Mutations in a minibinder against L-fucose mutarotase

A phenylalanine flanked by charged residues marks this site on the target, a bacterial L-fucose mutarotase. Every structure and outcome here is a computer prediction, and none comes from an experiment.

Target sequence: MLKGISPLISPELLKILCEMGHGDEILLADANYPAESCGPKVVRADGIDIPSLLKGIMDLFPLDTYVNENVILMSPNEGKPSIWEKYEEILKASGEDVRIGTLSRFDFYERASKAYAVVATGERALYANIILKKGVIGL

Starting 80-residue binder: SEFMRRVRELVPRLEGASLAQLRQVFREYLPLFRRRSDEMERRAGDPGADAAADQREFEQAFDVFMDAFRQADREWAARQ

The two are predicted to dock like this:
């Protein structure tokens, strides 16, 4: 464990977060997402909920400001998943220039399939998948 | 419809599938859904098109595909 880095972030996840370039994307996948089957390399975060992991990640991870949307959520056909309120609070607290977009289920799965990595979490809430697009660190 | 029929043909291919086969099936059907989505977008400007019906069919097809796929993924995981 390191000072300033959440204990929820494994060495493998930290390595991936560091290796991602400007514009690369990472999926934090809920427990219903078939991570091993549907996409890029998988980092396991079993038993960890997405809000807690996201909070730790946002302490380290810059968001891309060269695009209109740098956080992508998977939208249900109707309604607004309650977990999105937690995400909005965490993202606002990060101090990043957050620009949230949504995609329908198919478009989300297609985009997620092209991500740099997927983090398979233990999040049980429905429609909890979230994609983050990496920016650059300003000094 | 022809689109729905093609989607339903995936279920037998998922039985007892290895992880590599699951990944391959997913990659084969993404273009199918992408092509249908693009077709629906082109038709949305057509006064004769029933965009709501097209969307309902697309969502149903996606449910069929993803339900079968998630079940196969869980069955694979259970064998590990």
């Amino acid at each position: 464990m390191l000072k300033g880095i959440s204990p929820l972030i494994s060495p493998e996840l930290l390595k991936i977060l560091c290796e991602m370039g400007h514009g690369d994307e990472i999926l934090l996948a809920d427990a219903n997402y078939p991570a091993e089957s549907c996409g890029p390399k998988v980092v396991r975060a079993d038993g960890i909920d997405i809000p807690s992991l996201l909070k730790g990640i946002m302490d380290l991870f810059p968001l891309d400001t060269y695009v209109n949307e740098n956080v992508i959520l998977m939208s249900p056909n109707e309604g607004k998943p309650s977990i999105w309120e937690k995400y909005e609070e965490i993202l606002k607290a990060s101090g990043e220039d957050v620009r949230i977009g949504t995609l329908s289920r198919f478009d989300f799965y297609e985009r997620a399939s092209k991500a740099y990595a997927v983090v398979a979490t233990g999040e049980r809430a429905l429609y909890a998948n979230i994609i983050l697009k990496k920016g650059v660190i300003g000094l | 419809s022809e689109f729905m029929r093609r989607v339903r043909e995936l279920v037998p291919r998922l039985e007892g599938a290895s992880l590599a086969q699951l990944r391959q099936v997913f990659r084969e059907y993404l273009p199918l859904f992408r092509r249908r989505s693009d077709e629906m977008e082109r038709r949305a400007g057509d006064p004769g098109a029933d965009a709501a019906a097209d969307q309902r069919e697309f969502e149903q097809a996606f449910d069929v595909f993803m339900d079968a796929f998630r079940q196969a993924d869980r069955e694979w995981a259970a064998r590990q």

That phenylalanine, target Phe106, shares a helical patch with Arg105, Asp107, Tyr109, Glu110 and Ser113. A second target patch runs from Asn32 to Cys38. The binder meets both with its second and third helices. Each design is made from the incumbent, the best design so far, and compared with it.

1. Which way, if any, does binding move when binder Phe62 is mutated to Trp? No real change is predicted, so the start remains the incumbent. Either ring reaches from the third helix to target Arg105, Phe106 and Tyr109, suggesting that the larger aromatic fits but adds little.

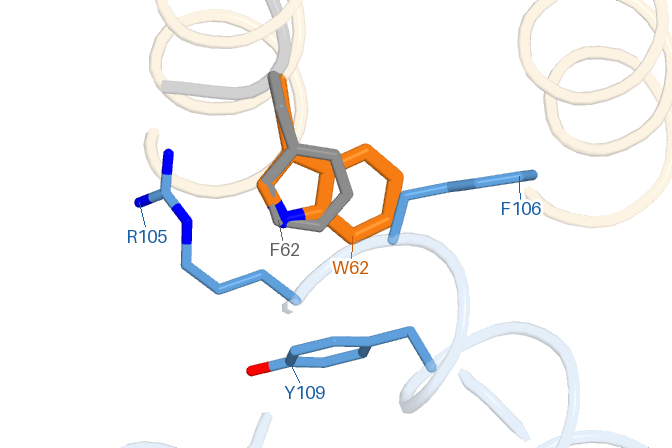
Phe62 to Trp is shown with the old side chain in gray, the new one in orange, and target Arg105, Phe106 and Tyr109 in blue. Only one of the repeated predictions is pictured each time, with dashes for its possible hydrogen bonds; only those that persist from model to model count as bonds in the text.

2. Binder Leu19 to Trp with Asp63 to Tyr: keep or toss? Toss; predicted binding worsens greatly. Trp19 hydrogen-bonds to the backbone of target Glu36, but binder Arg23 loses its own bond there. Tyr63 only grazes target Arg105, where Asp63 makes a salt bridge. Losing that charge pair is plausibly costly, though neither mutation is tested alone.

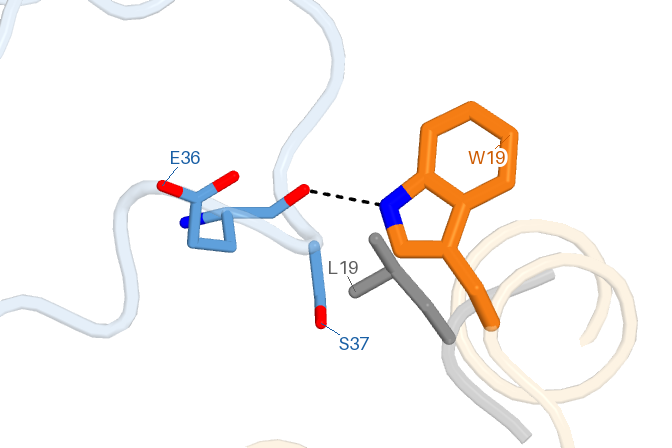
Leu19 to Trp is shown with target Glu36 and Ser37.

3. What is the verdict on binder Arg23 to Val with Asp63 to Asn? Unfavorable: much weaker predicted binding. In the incumbent, Arg23 and Asp63 form salt bridges with target Glu36 and Arg105, respectively. Both replacements are uncharged, but this design cannot be placed reliably on the target, so its contacts offer no explanation.

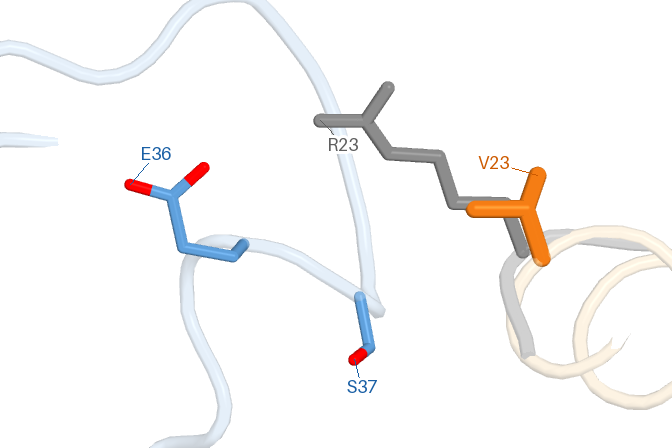
Arg23 to Val is overlaid on the incumbent's pose, with target Glu36 and Ser37.

4. Does binder Leu22 to Tyr with Phe69 to His count as a gain of binding? No, it is predicted to lose binding. Tyr22 rests against target Ser37, which Leu22 hardly reaches. His69 keeps the phenylalanine's contact with Ser37 but leaves target Pro34. Less nonpolar cover on the proline may hurt, as may extra bulk at position 22.

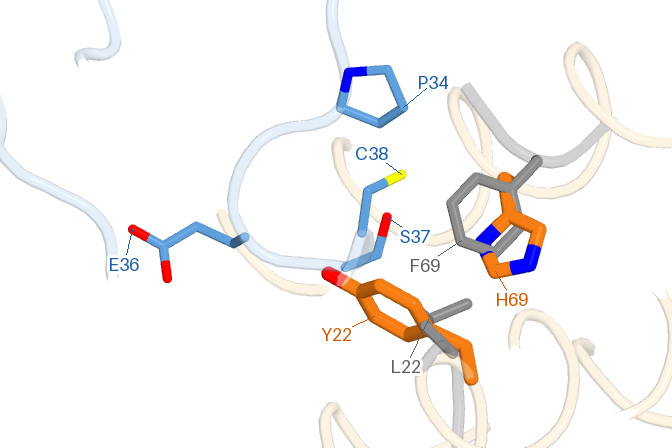
Phe69 to His and Leu22 to Tyr appear with target Pro34, Glu36, Ser37 and Cys38.

5. Does binder Leu30 to Phe with Phe58 to Leu give better affinity than the incumbent has? No, predicted affinity is far poorer. Position 30 shifts from target Phe106 to Tyr109 and Glu110, while Leu58 still touches Phe106 with a smaller side chain. Together, the mutations may loosen the enclosure around that ring.

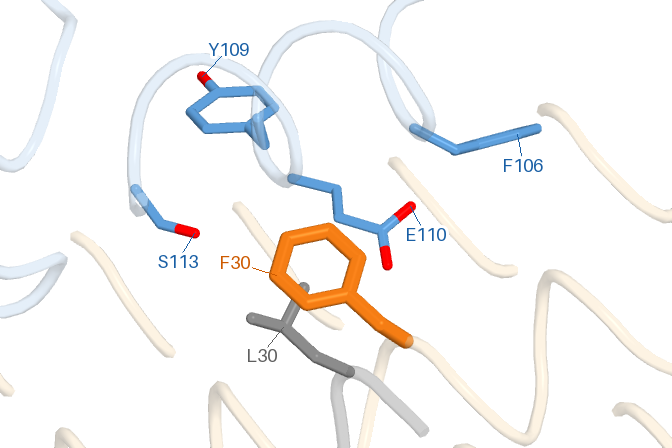
Leu30 to Phe appears with target Phe106, Tyr109, Glu110 and Ser113.

6. Which way, if any, does binding move with binder Leu22 to Arg and Phe58 to Tyr? Downward: modelled binding deteriorates. Arg22 gains a hydrogen bond to target Ser37, and Tyr58 preserves the contact with target Phe106. The contacts do not explain the decline, though partly burying either new polar group could carry a cost.

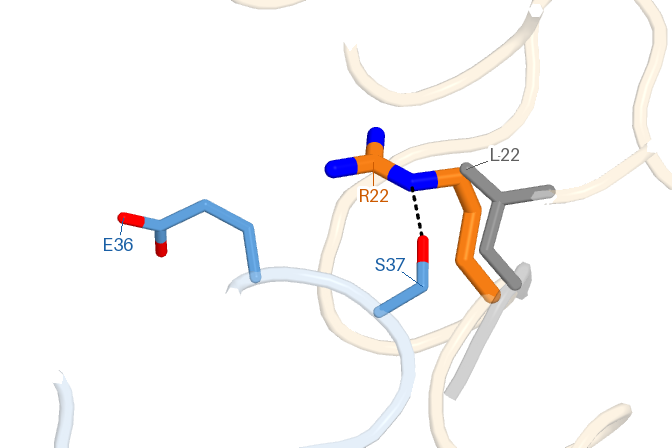
Leu22 to Arg is drawn with target Glu36 and Ser37.

7. Binder Leu30 to Lys: keep or toss? Toss; binding is expected to worsen. Lysine leaves target Phe106 to lie against Glu110 and hydrogen-bond to Ser113. Binder Tyr29 picks up a contact with Phe106, while binder Met66 loses target Pro34. A charged side chain probably suits the edge of this aromatic patch less well than leucine.

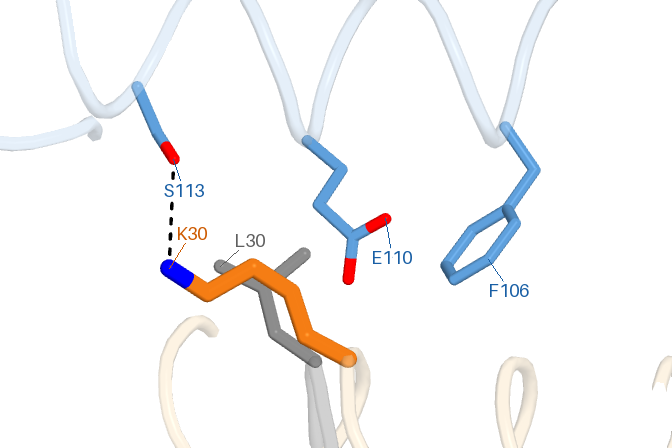
Leu30 to Lys is drawn with target Phe106, Glu110 and Ser113.

8. What is the verdict on binder Phe33 to Tyr? Indifferent: predicted binding hardly changes, and Phe33 stays. The ring still sits against target Phe106, and its new hydroxyl bonds to the backbone and side chain of target Asp107. Those hydrogen bonds may merely replace ones made with water.

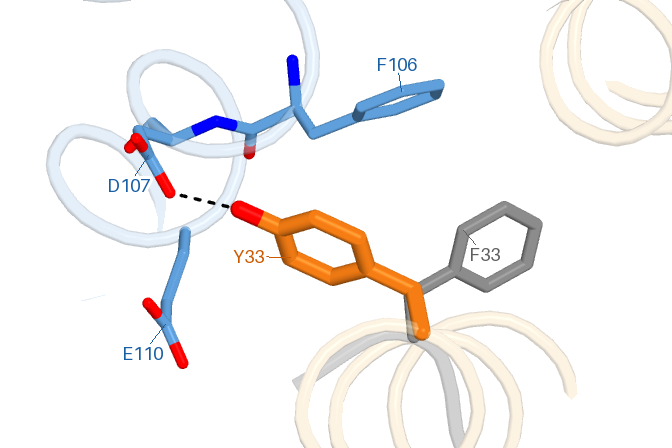
Phe33 to Tyr is shown with target Phe106, Asp107 and Glu110.

9. Is binder Leu19 to Ala with Leu30 to Phe a gain-of-binding design? No, it loses binding in the prediction. Phe30 spreads across target Phe106, Tyr109, Glu110 and Ser113, but the short Ala19 gives up leucine's packing against target Glu36. That loss may outweigh the broader contact, although the two effects are not separated.

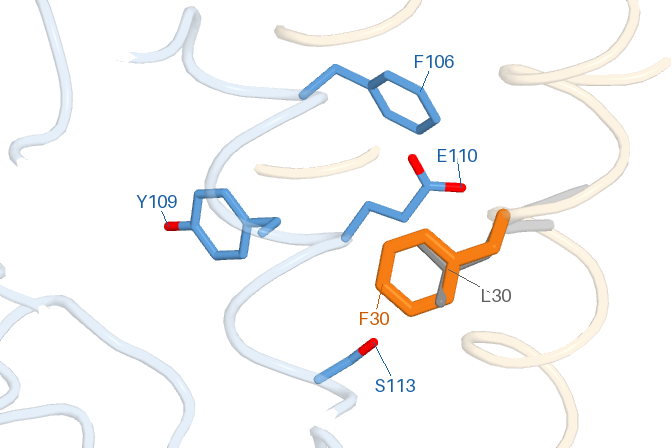
Leu30 to Phe is shown with target Phe106, Tyr109, Glu110 and Ser113.

10. Does binder Leu30 to Tyr improve on the incumbent's affinity? No, computed affinity is about equal, and Leu30 stays. Tyrosine keeps target Phe106 and adds Glu110, but binder Arg34 loses its salt bridge to that glutamate, and binder Met66 leaves target Pro34. An aromatic ring seems tolerable here, with gains and losses cancelling.

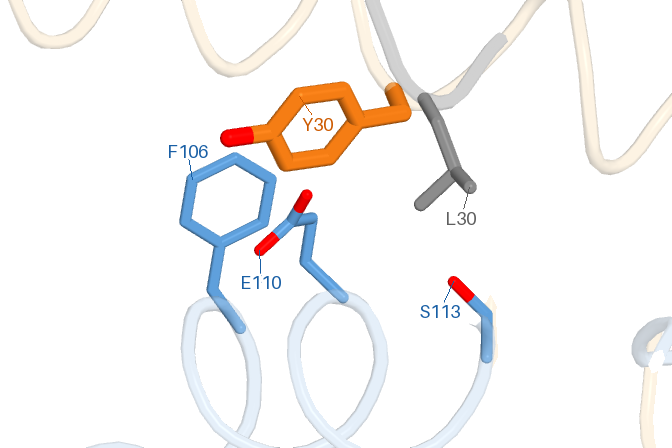
Leu30 to Tyr appears with target Phe106, Glu110 and Ser113.

11. Which way, if any, does binder Phe69 to Gln move binding? Neither way, by prediction, so Phe69 stays. Glutamine retains the packing against target Pro34, adds Cys38 and hydrogen-bonds to Ser37. The position apparently does not need a ring, perhaps provided that the proline stays covered.

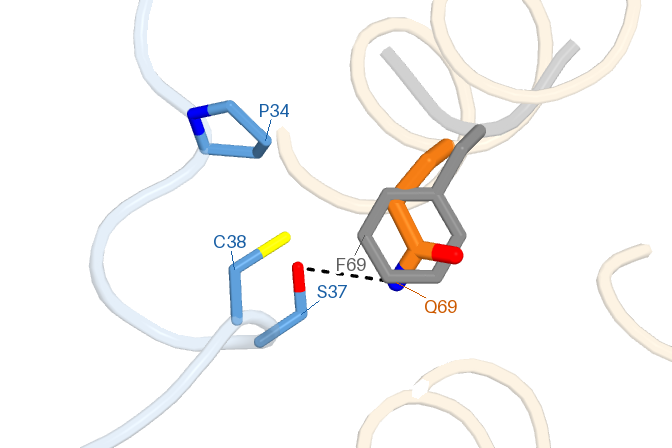
Phe69 to Gln appears with target Pro34, Ser37 and Cys38.

12. Binder Gln24 to Glu with Glu59 to Asn: keep or toss? Either would do; predicted binding is essentially unaffected, and the incumbent stands. Position 24 has no lasting contact with the target in either form. Asn59 drops a backbone hydrogen bond to target Arg105 and only brushes it and Asn77, suggesting that the bond contributes little.

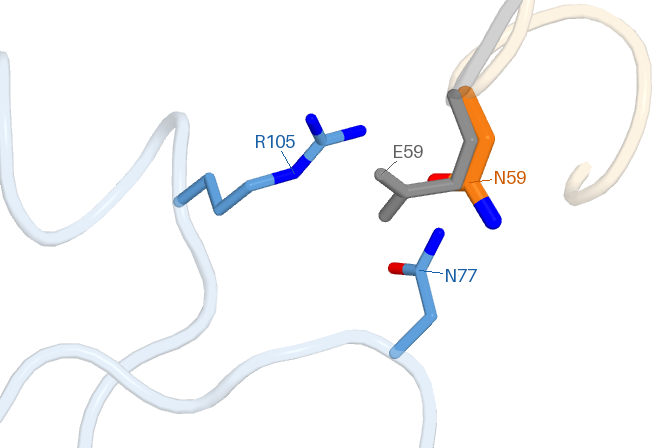
Glu59 to Asn is drawn with target Asn77 and Arg105.

13. What is the verdict on binder Arg23 to Gln? Favorable: predicted binding is stronger, and this design becomes the incumbent. Glutamine keeps the hydrogen bond to the backbone of target Glu36 and the packing against Ser37, while giving up the salt bridge to Glu36. A shorter, neutral side chain may make the remaining contacts at a lower cost in flexibility and hydration.

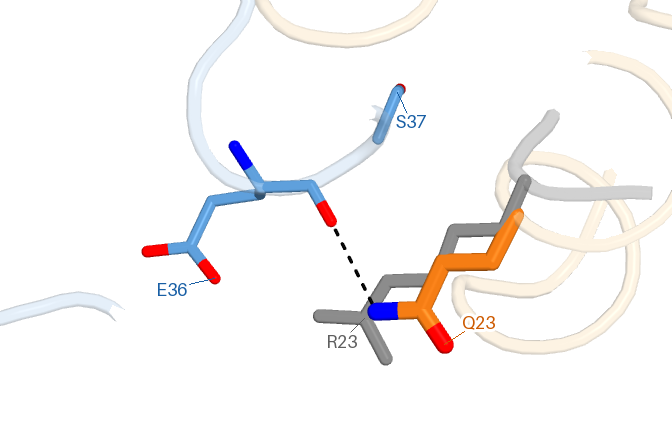
Arg23 to Gln is drawn with target Glu36 and Ser37.

14. Does binder Gln23 to Tyr with Phe62 to Glu count as a gain of binding? No, a large loss is predicted. The design finds no dependable position on the target, so its contacts are unknown. Glutamate replaces a ring that lies against target Arg105, Phe106 and Tyr109, and tyrosine may not reproduce the bond from Gln23 to the target backbone. Either could be responsible.

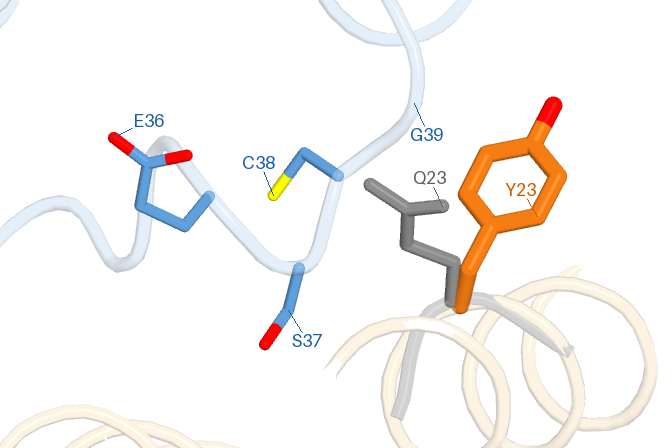
Gln23 to Tyr is overlaid on the incumbent's pose, with target Glu36, Ser37, Cys38 and Gly39.

15. Does binder Leu22 to Gln give better affinity than the incumbent has? No, modelled affinity is poorer. Gln22 hydrogen-bonds to target Ser37, which leucine only skims, but binder Asp73 loses its own bond to that serine and its contact with target Pro34. The new bond seems to come at the expense of a better arrangement.

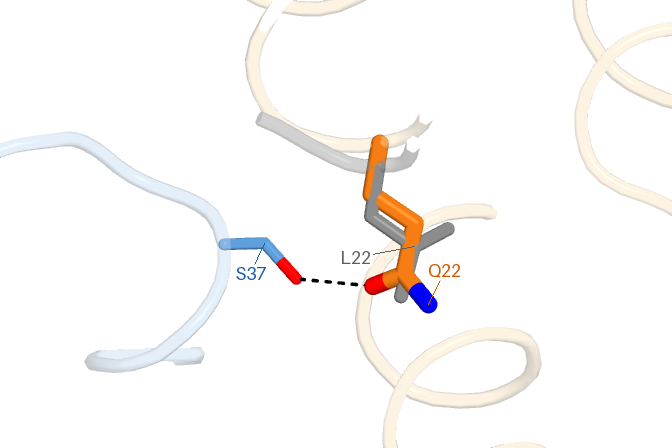
Leu22 to Gln is shown with target Ser37.

16. Which way, if any, does binder Phe26 to Tyr move binding? Upward: predicted binding improves, and Tyr26 joins Gln23 in the incumbent. Both rings touch target Cys38, so the direct contact does not explain the gain. Binder Tyr29, Leu30 and Arg70 gain contacts with target Phe106, Glu110 and Tyr109, respectively, while binder Met66 loses target Pro34. The interface may settle into a better fit.

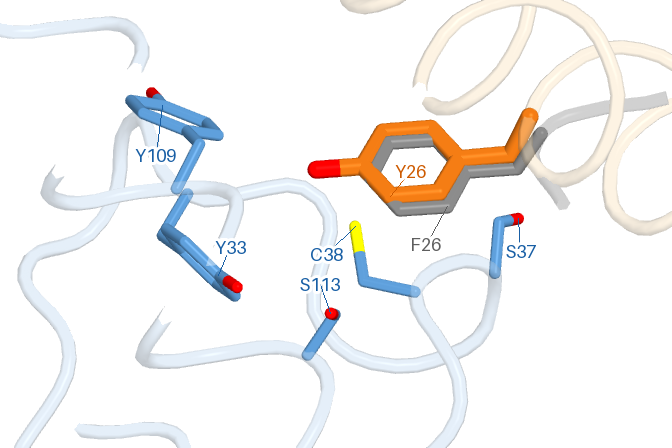
Phe26 to Tyr is shown with the target's Tyr33, Ser37, Cys38, Tyr109 and Ser113.

17. Binder Phe33 to Arg: keep or toss? Toss; computed binding worsens. Arginine still lies against target Phe106, and adds a bond to its backbone and salt bridges to Asp107 and Glu110. However, binder Tyr29 and Arg34 come off Phe106, and binder Arg70 loses its bond to the backbone of target Asn32. The new charge pairs apparently fail to repay those losses.

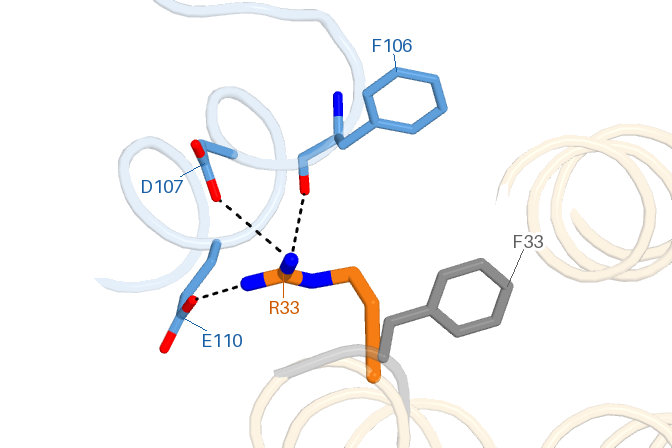
Phe33 to Arg appears with target Phe106, Asp107 and Glu110.

18. What is the verdict on binder Phe33 to Met with Arg70 to Ile? Favorable: stronger binding is predicted, and both mutations enter the incumbent. Met33 keeps the contact with target Phe106, which binder Leu30 now rejoins. Ile70 trades hydrogen bonds to target Asn32 and Tyr109 for packing against Pro34. Better nonpolar fit may explain the gain, but neither mutation can be credited alone.

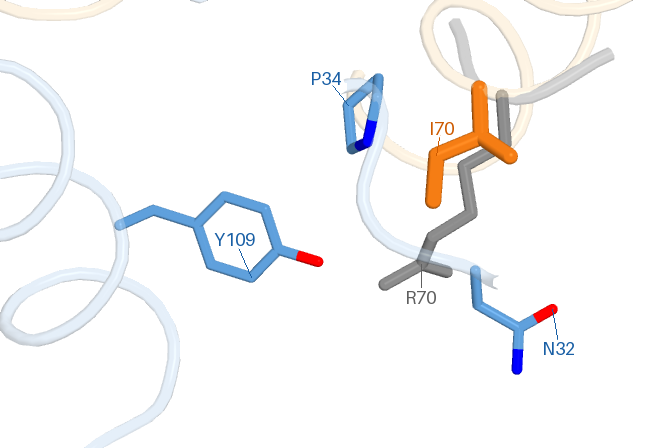
Arg70 to Ile appears with target Asn32, Pro34 and Tyr109.

19. Is binder Glu59 to Asp a gain-of-binding mutation? No, its predicted effect is neutral, and Glu59 stays. In the incumbent, the glutamate forms a salt bridge with target Arg105, whereas the shorter aspartate scarcely reaches Arg105 or Asn77. The bridge seems dispensable, perhaps because binder Asp63 also pairs with that arginine.

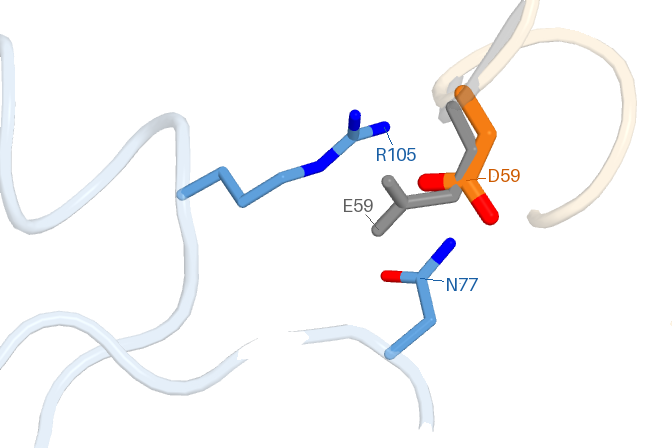
Glu59 to Asp is drawn with target Asn77 and Arg105.

The best overall is design 18, which carries Arg23 to Gln, Phe26 to Tyr, Phe33 to Met and Arg70 to Ile. It is predicted to bind far better than the start, with a confidently modelled interface.

Its sequence: SEFMRRVRELVPRLEGASLAQLQQVYREYLPLMRRRSDEMERRAGDPGADAAADQREFEQAFDVFMDAFIQADREWAARQ

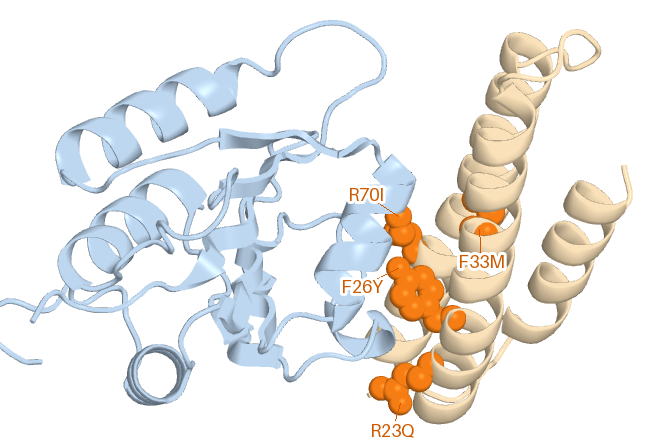
The final complex shows the target in pale blue and the binder in pale orange, with side chains that differ from the start as orange spheres.

Around target Phe106, the predictions favor a nonpolar enclosure: binder Leu30, Met33, Phe58 and an aromatic ring at 62, with Met66 against target Tyr109. Tyrosine is tolerated at 30 or 33, but Lys30 and Arg33 fare worse. The best design keeps charges at the rim, pairing binder Arg34 with target Asp107 and Glu110, and binder Asp63 with target Arg105. Binder position 59 is more forgiving.

Along target Pro34 to Cys38, the predictions favor binder Gln23 as a neutral partner for the target backbone, Tyr26 against the cysteine, and leucines at 19 and 22. The proline is covered by Phe or Gln at binder position 69 and by Ile70, which is tested only alongside Met33, while binder Asp73 bonds to target Ser37.

The predictions argue against polar replacements for binder Leu22. They also suggest caution in replacing binder Leu19, Phe58 or Asp63, or putting a charge at 62, although that evidence comes from paired mutations. Across this site, they favor preserving nonpolar packing over simply adding hydrogen bonds or salt bridges.